# A nanobody against a mycobacterial DUF1842 protein

The target is a DUF1842 domain-containing protein from Mycobacterium.

Target sequence: MAELDYAFLAEYAQITDGNLTVVNASFIHVKVPVPTVFQLAIAGRVRAPADAGEVRVDIQFNGPDENAPTVKFQMNLNTEGHPVYDNKVGILFAVRAGVFIATHGLYVATIDVDGKKARTLAFEALPL

Starting nanobody, numbered sequentially along the chain: EVQLVESGGGLVQAGGSLRLSCVASGITIDNAWLAWYRQPPGNERDWVATIYLESKYYADSVKGRFTVSRDNAKNTLYLQMNSLEPEDTATYYCWDFMRKIWGQGTLVTVSS

The predicted pose of the binder on its target:
Amino acid sequence: MAELDYAFLAEYAQITDGNLTVVNASFIHVKVPVPTVFQLAIAGRVRAPADAGEVRVDIQFNGPDENAPTVKFQMNLNTEGHPVYDNKVGILFAVRAGVFIATHGLYVATIDVDGKKARTLAFEALPL
Amino acid sequence: EVQLVESGGGLVQAGGSLRLSCVASGITIDNAWLAWYRQPPGNERDWVATIYLESKYYADSVKGRFTVSRDNAKNTLYLQMNSLEPEDTATYYCWDFMRKIWGQGTLVTVSS
Repeated sequence: MAELDYAFLAEYAQITDGNLTVVNASFIHVKVPVPTVFQLAIAGRVRAPADAGEVRVDIQFNGPDENAPTVKFQMNLNTEGHPVYDNKVGILFAVRAGVFIATHGLYVATIDVDGKKARTLAFEALPL
Repeated sequence: EVQLVESGGGLVQAGGSLRLSCVASGITIDNAWLAWYRQPPGNERDWVATIYLESKYYADSVKGRFTVSRDNAKNTLYLQMNSLEPEDTATYYCWDFMRKIWGQGTLVTVSS
């Protein structure tokens, strides 16, 4: 069964030659004016059996306004061509996204792997 | 050169409706973070609405009365304003968040 090995927020993330390059990873506070579009990256690794085929990753952002539209990202990750360790493949992902910050407060990313909740990440948008 | 040009402003009585247009040139709007702002006389610009792909966001003061939309074929952003109130009197601007470009504005006056 596919599992999330790790995930984090970063200002920038890119996969190059099977590795992650990141800038300002693991932030929990962001000072921004409102409203704005805050550009960020979500990066991580899924571990799956080599014969799993595809792994679905869904990421959903919610802000402090429970009535605000949510932002969703969907990925289908293929197990072919990835490094094997501990009898599984490790599959990196890096997604750059814009998150609309209408109000200051807590922004939460929920990560699902194959339809099951795997992780919650969060940051607080603060006044400049 | 990228330009945003608003139109559709005018004088309307309270309770009335207007539709504003913002025509973009030099870019395609289908992947853009676009917004409407307004500047009441003597005040700062206030955010009104934002659109990106299928996502729409509204300021509390306009929810249920205003609708943001776009027509990708016409490269045009719209703001449908219903149930207008005198407090909606302002110059309305369209804004591109990523390119940091304003339009020139279009004046809306709502009379009692």

Every structure and outcome here is a computed prediction, with nothing measured at the bench.

## The binder's CDR2 and CDR3

The first design is Y57R/F97Y. The binder's Tyr57, in CDR2, rests on the target's Pro69 and Phe100, while its Phe97, in CDR3, lies against the target's Thr36, Val37 and Phe100. The predicted effect is strongly negative, and the starting sequence remains the current lead. No reliable binding mode emerges. A charge at 57 and a hydroxyl at 97 both add polarity to largely nonpolar contacts, and either could be responsible.

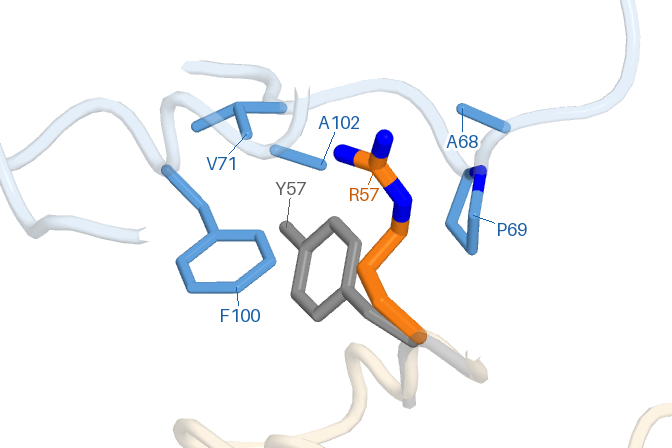
Y57R laid onto the starting pose near the target's Pro69 and Phe100, with the old side chain gray, the new one orange and target residues blue. Dashes in these pictures mark polar contacts in a single prediction; only those that persist from model to model count as bonds in the text.

F97I/M98I changes two neighbours in CDR3: Phe97, on the target's Thr36, Val37 and Phe100, and Met98, on its Val37 and Gln39. By the score, this design is far inferior to the current lead. Neither isoleucine can be placed on the target with confidence. Both are hydrophobic, so shape is the likelier problem, since a side chain branched close to the backbone has neither a flat face nor methionine's flexible reach.

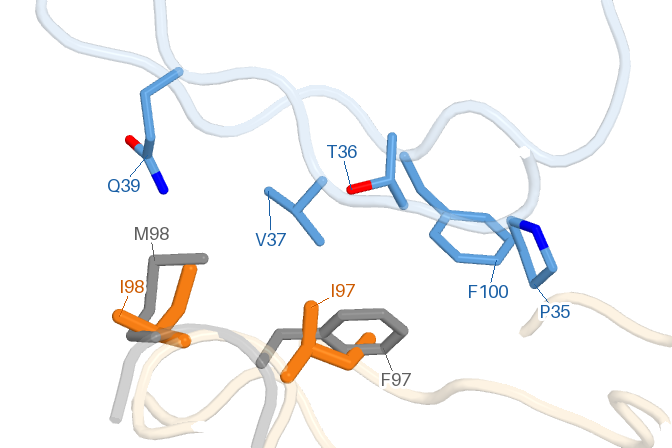
F97I/M98I beside the target's Thr36, Val37, Gln39 and Phe100.

T50R replaces a small CDR2 residue whose one partner is the target's Phe100. It has a large negative predicted effect, and the docking becomes uncertain. Arginine can stack on aromatic rings, but the binder's Trp33, Trp47, Tyr57 and Phe97 already surround this one, probably leaving little room for a long, charged side chain.

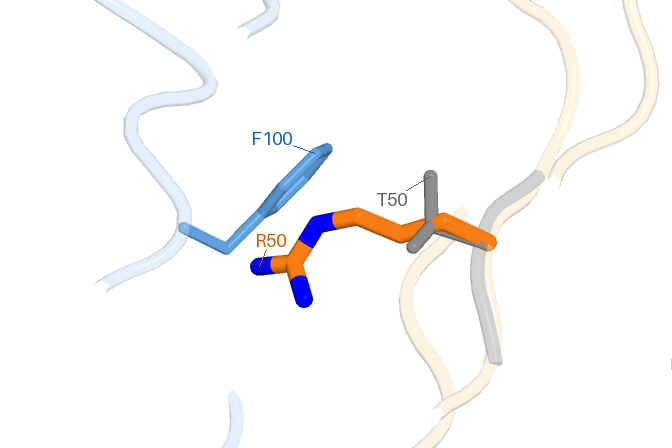
T50R overlaid on the starting pose, next to the target's Phe100.

In S55T/F97H, the binder's Ser55 only grazes the target's Thr70, whereas Phe97 is tucked against the target's Thr36, Val37 and Phe100. The pair is much inferior by the score, with no dependable pose. Histidine keeps a ring but makes it smaller and more polar, which may suit those partners poorly. The extra methyl at 55 cannot be judged separately.

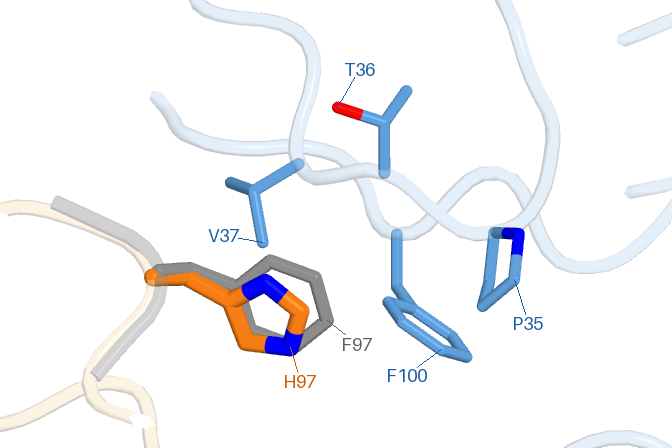
F97H superimposed on the starting pose, by the target's Thr36, Val37 and Phe100.

F97E alone swaps the CDR3 ring that touches the target's Thr36, Val37 and Phe100 for a carboxylate. The predicted effect is sharply negative, and the nanobody has no well-defined place on the target. Here the loss belongs to position 97. Glutamate would presumably have to shed water against a surface that offers no positive charge in return.

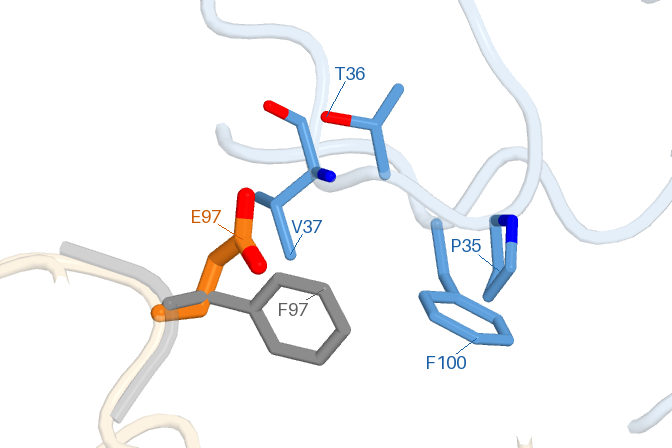
F97E set into the starting pose, facing the target's Thr36, Val37 and Phe100.

Y57R/F97L pairs arginine in place of the tyrosine on the target's Pro69 and Phe100 with leucine in place of the phenylalanine on its Thr36, Val37 and Phe100. This design is far inferior by the score and yields no trustworthy contacts. Leucine preserves hydrophobicity, but two rings leave the target's Phe100 at once, so we cannot tell whether leucine alone would serve.

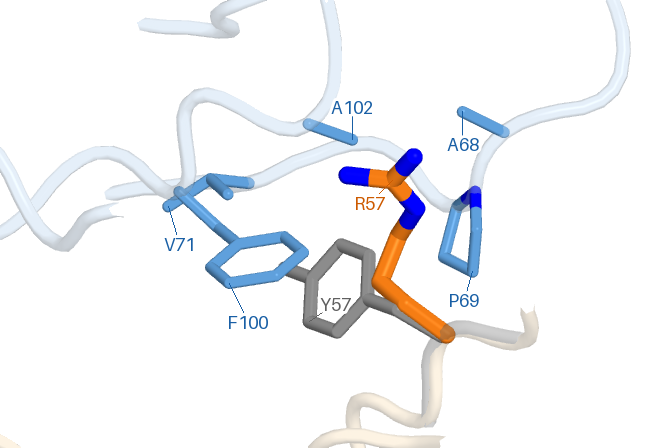
Y57R mapped onto the starting pose, near the target's Pro69, Val71 and Phe100.

Y57F/F97A removes the hydroxyl from Tyr57, over the target's Pro69 and Phe100, and the whole ring from Phe97, beside the target's Thr36, Val37 and Phe100. Together they have a strongly negative predicted effect, leaving the complex unresolved. Alanine would open a sizeable gap and seems the more drastic mutation, though the pairing leaves that unproven.

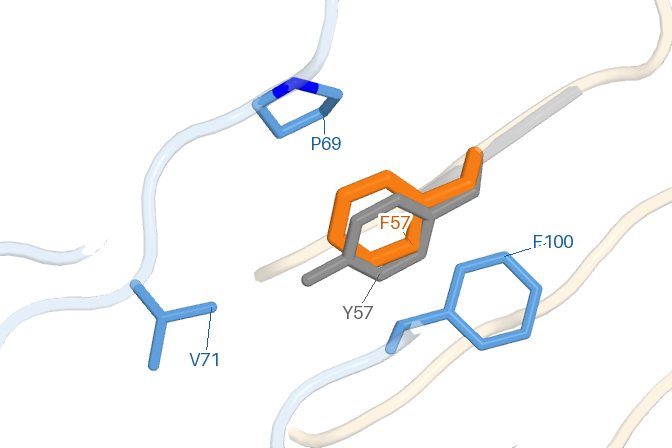
Y57F laid over the starting pose, with the target's Pro69, Val71 and Phe100.

## Around the target's Val37 and Phe100

W33K takes the run into CDR1, where the binder's Trp33 covers the target's Val37, Gly98 and Phe100. By the score it is greatly inferior to the current lead, still the starting sequence. Lysine's position is undetermined. A glycine leaves the strand backbone accessible to a broad, flat indole, and a thin chain ending in a charge is unlikely to cover the same patch.

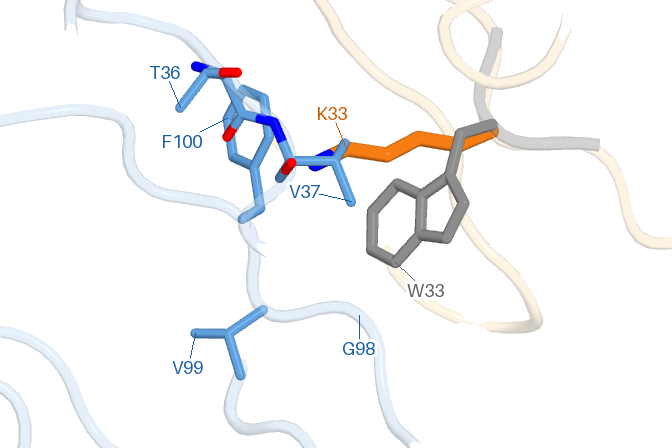
W33K overlaid on the starting pose, by the target's Val37, Gly98 and Phe100.

T50Q/F97S alters two binder residues that share the target's Phe100, with Phe97 also reaching its Thr36 and Val37. The predicted effect is again large and negative, and no convincing pose remains. Glutamine adds polar bulk in one place while serine removes nonpolar bulk in another, and either might spoil the fit around the target's ring.

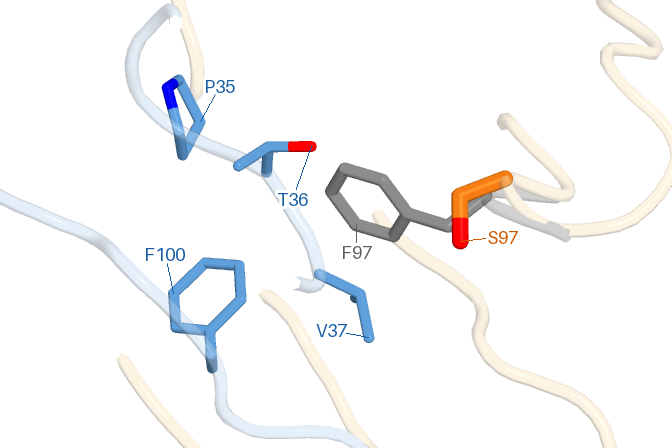
F97S placed in the starting pose, near the target's Thr36, Val37 and Phe100.

With F97R, a long cation takes the place of the ring against the target's Thr36, Val37 and Phe100. The design proves far inferior by the score and cannot be docked with any certainty. Since glutamate is also unfavorable here, the sign of the charge seems to matter little. The simplest reading is that this spot needs a neutral, nonpolar surface.

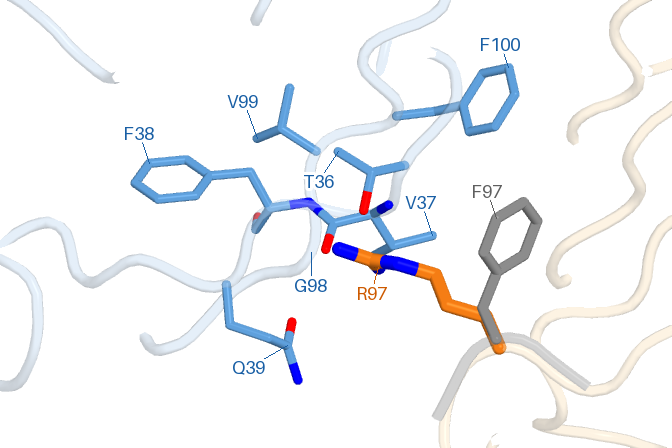
F97R superimposed on the starting pose, among the target's Thr36, Val37, Gln39 and Phe100.

Y57M is a lone mutation of the CDR2 tyrosine that lies on the target's Pro69 and Phe100. Its predicted effect is negative, though less severely than in the preceding designs. The pose is still unreliable. Methionine keeps some hydrophobic character, but proline tends to sit well against an aromatic face, which a flexible chain probably imitates poorly.

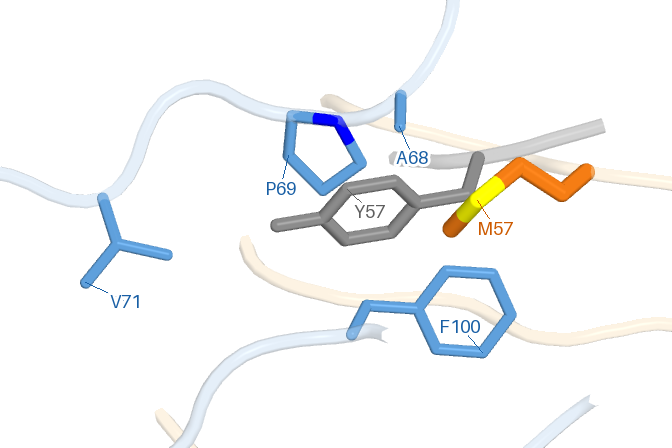
Y57M beside the target's Pro69, Val71 and Phe100.

W33F/F97D shrinks the binder's ring on the target's Val37, Gly98 and Phe100, and puts an acid where Phe97 meets the target's Thr36, Val37 and Phe100. The score marks it as much inferior, and neither new residue has contacts we can trust. Given the glutamate result, aspartate could account for the loss, so whether phenylalanine can stand in for Trp33 stays open.

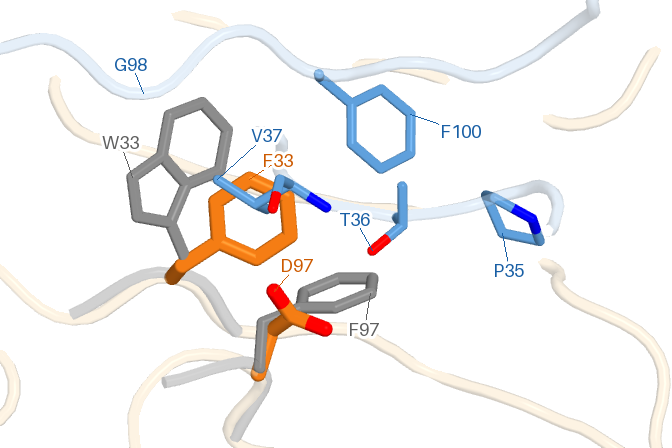
W33F/F97D laid onto the starting pose, against the target's Thr36, Val37, Gly98 and Phe100.

## CDR2 and the target's Pro69 loop

S55Y/Y57Q effectively moves a tyrosine two places along CDR2. The binder's Ser55 just brushes the target's Thr70, and Tyr57 leans on the target's Pro69 and Phe100. The result is a large negative predicted effect, without a settled binding mode. A ring at 55 apparently cannot make up for losing the one at 57, and may be an obstacle itself.

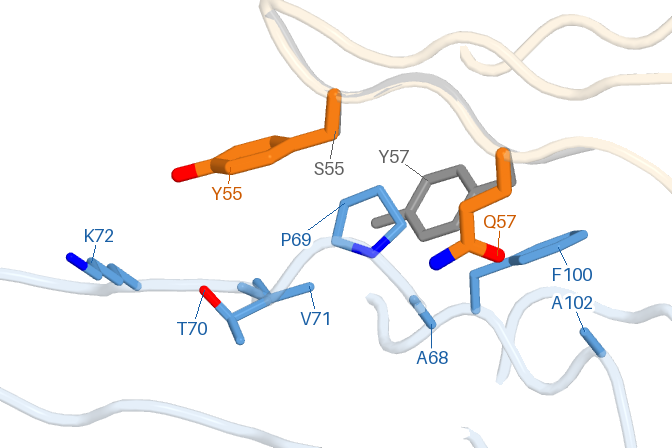
S55Y/Y57Q overlaid on the starting pose, near the target's Pro69, Thr70, Val71 and Phe100.

K56F changes a CDR2 lysine that has only a glancing contact with the target's Pro69. The design is plainly inferior by the score, and its placement is uncertain. The contacts do not explain this. Perhaps an exposed position prefers a soluble side chain, or the mutation disturbs the loop carrying Tyr57.

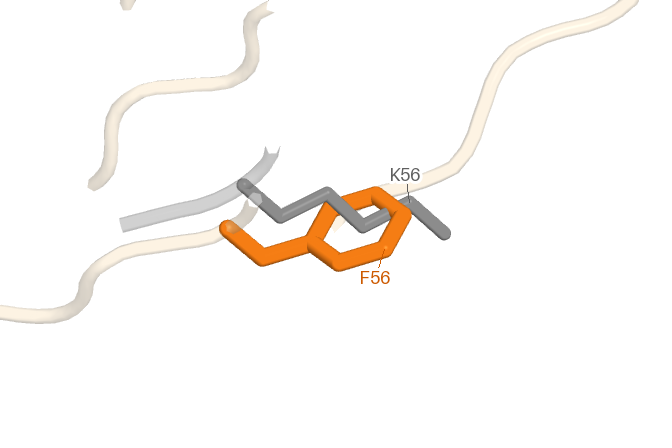
K56F, with no target residue close enough to be drawn.

T50L/Y57F makes two CDR2 residues more hydrophobic: Thr50, which touches the target's Phe100, and Tyr57, which touches both that ring and the target's Pro69. The predicted effect is heavily negative, with no credible docked arrangement. Leucine may crowd position 50, as the other larger residues there might. However, Y57F has appeared only in pairs, so a role for the tyrosine hydroxyl is also possible.

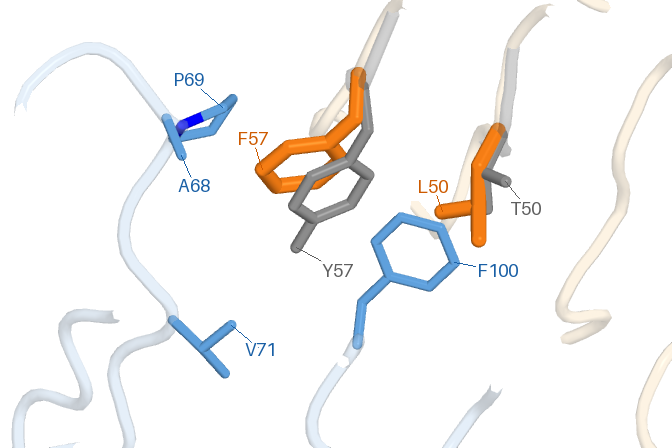
T50L/Y57F mapped onto the starting pose, by the target's Pro69, Val71 and Phe100.

S55L/Y57G enlarges the serine that skims the target's Thr70 and deletes the side chain resting on its Pro69 and Phe100. Against the current lead, it is far inferior by the score. The nanobody again lacks a clear pose. Glycine offers no side-chain surface and may loosen CDR2, though leucine could share in the loss.

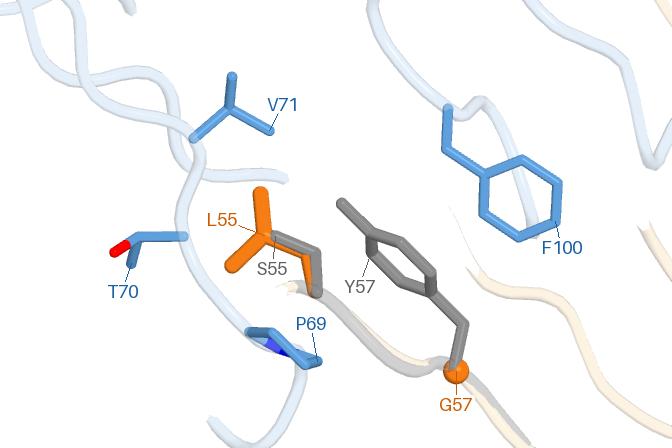
S55L/Y57G set into the starting pose, near the target's Pro69, Thr70 and Phe100.

Y57W substitutes an indole for the phenol lying on the target's Pro69 and Phe100. The predicted effect is strongly positive, and this design becomes the current lead. Trp57 keeps both partners and adds the target's Val71, while the binder's Ser55 now settles against Pro69. The wider aromatic face probably bridges the target's loop and strand residues more completely. Together with the methionine result, this suggests that the site rewards broad, flat surface more than hydrophobicity alone.

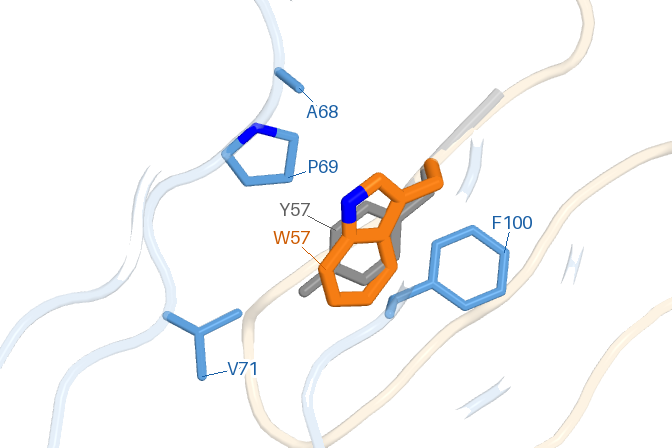
Y57W against the target's Pro69, Val71 and Phe100.

D30E/S55N is built on the Trp57 design. The binder's Asp30 makes no persistent contact with the target, and Ser55 now sits against the target's Pro69. The pair is superior by the score, and both mutations are carried into the new current lead. Glu30 also has no steady partner, and Asn55 stays on Pro69, so the contacts do not account for the gain. Asparagine might steady the CDR2 turn, but neither mutation is tested alone.

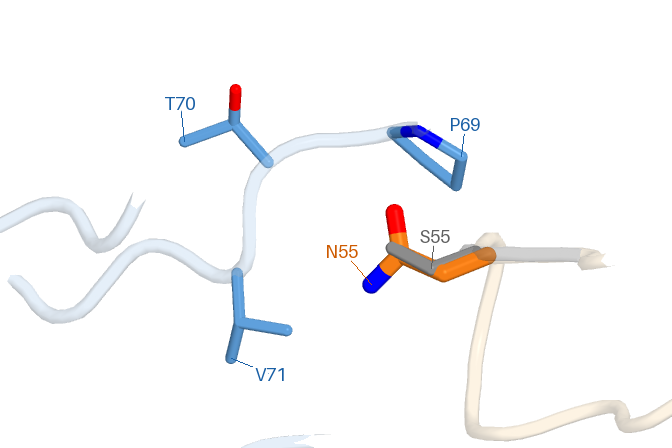
S55N beside the target's Pro69, Thr70 and Val71.

W57K puts lysine in place of the indole spanning the target's Pro69, Val71 and Phe100. Its predicted effect is strongly negative, and the current lead keeps Trp57. The pose is no longer well defined. Lysine most likely gives up the flat packing surface while bringing a charge to three nonpolar partners.

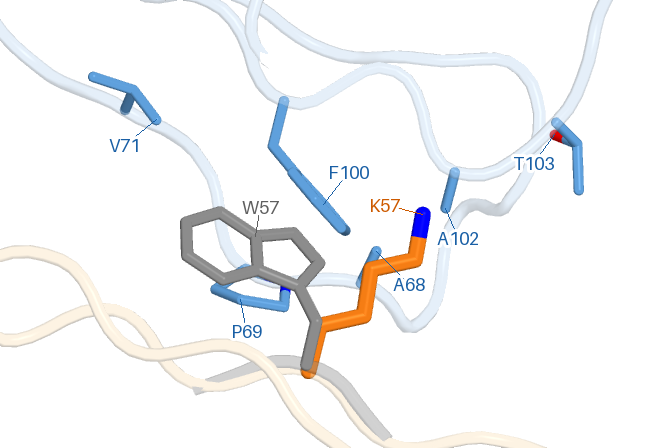
W57K laid onto the current lead's pose, near the target's Pro69, Val71 and Phe100.

## The interface as a whole

The best design overall is D30E/S55N/Y57W. It is far superior to the start by the score, although its predicted interface is only moderately confident.

Final sequence: EVQLVESGGGLVQAGGSLRLSCVASGITIENAWLAWYRQPPGNERDWVATIYLENKWYADSVKGRFTVSRDNAKNTLYLQMNSLEPEDTATYYCWDFMRKIWGQGTLVTVSS

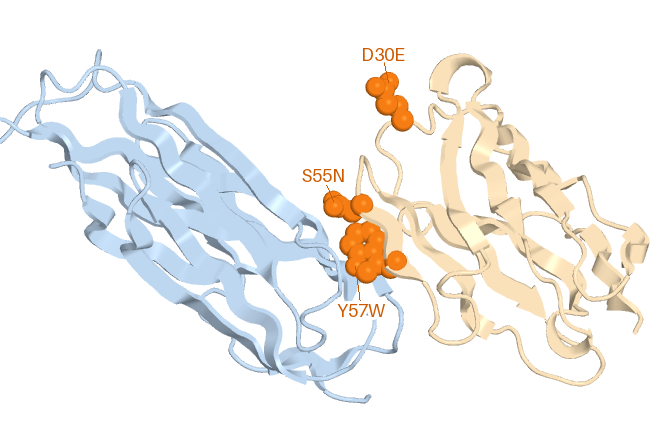
The final complex, with the target pale blue, the binder pale orange and the D30E/S55N/Y57W side chains as orange spheres.

The predictions favor a binder that encloses the target's Phe100 in a mostly aromatic cradle, here made of Trp33, framework Trp47, Thr50, Trp57 and Phe97. The clearest gain comes from tryptophan at 57, whose broad face also covers the target's Pro69 and Val71. Toward the target's Val37, the preferred residues remain tryptophan at 33 and phenylalanine at 97, and position 50 appears to need something small. The binder's Trp47 also meets the target's Pro35, and Met98 meets the target's Val37 and Gln39, but neither is tested alone. At the edge, the predictions favor asparagine at 55 and glutamate at 30 as a pair, and lysine over phenylalanine at 56.

The main thing to avoid is charge around the target's Phe100: single charged substitutions at binder positions 33, 50, 57 and 97 all carry large predicted penalties. Designs that trade the rings for smaller or aliphatic side chains also fare poorly, though mostly in combination. In these predictions, the target favors large, flat, uncharged side chains fitted closely around Phe100 and Pro69.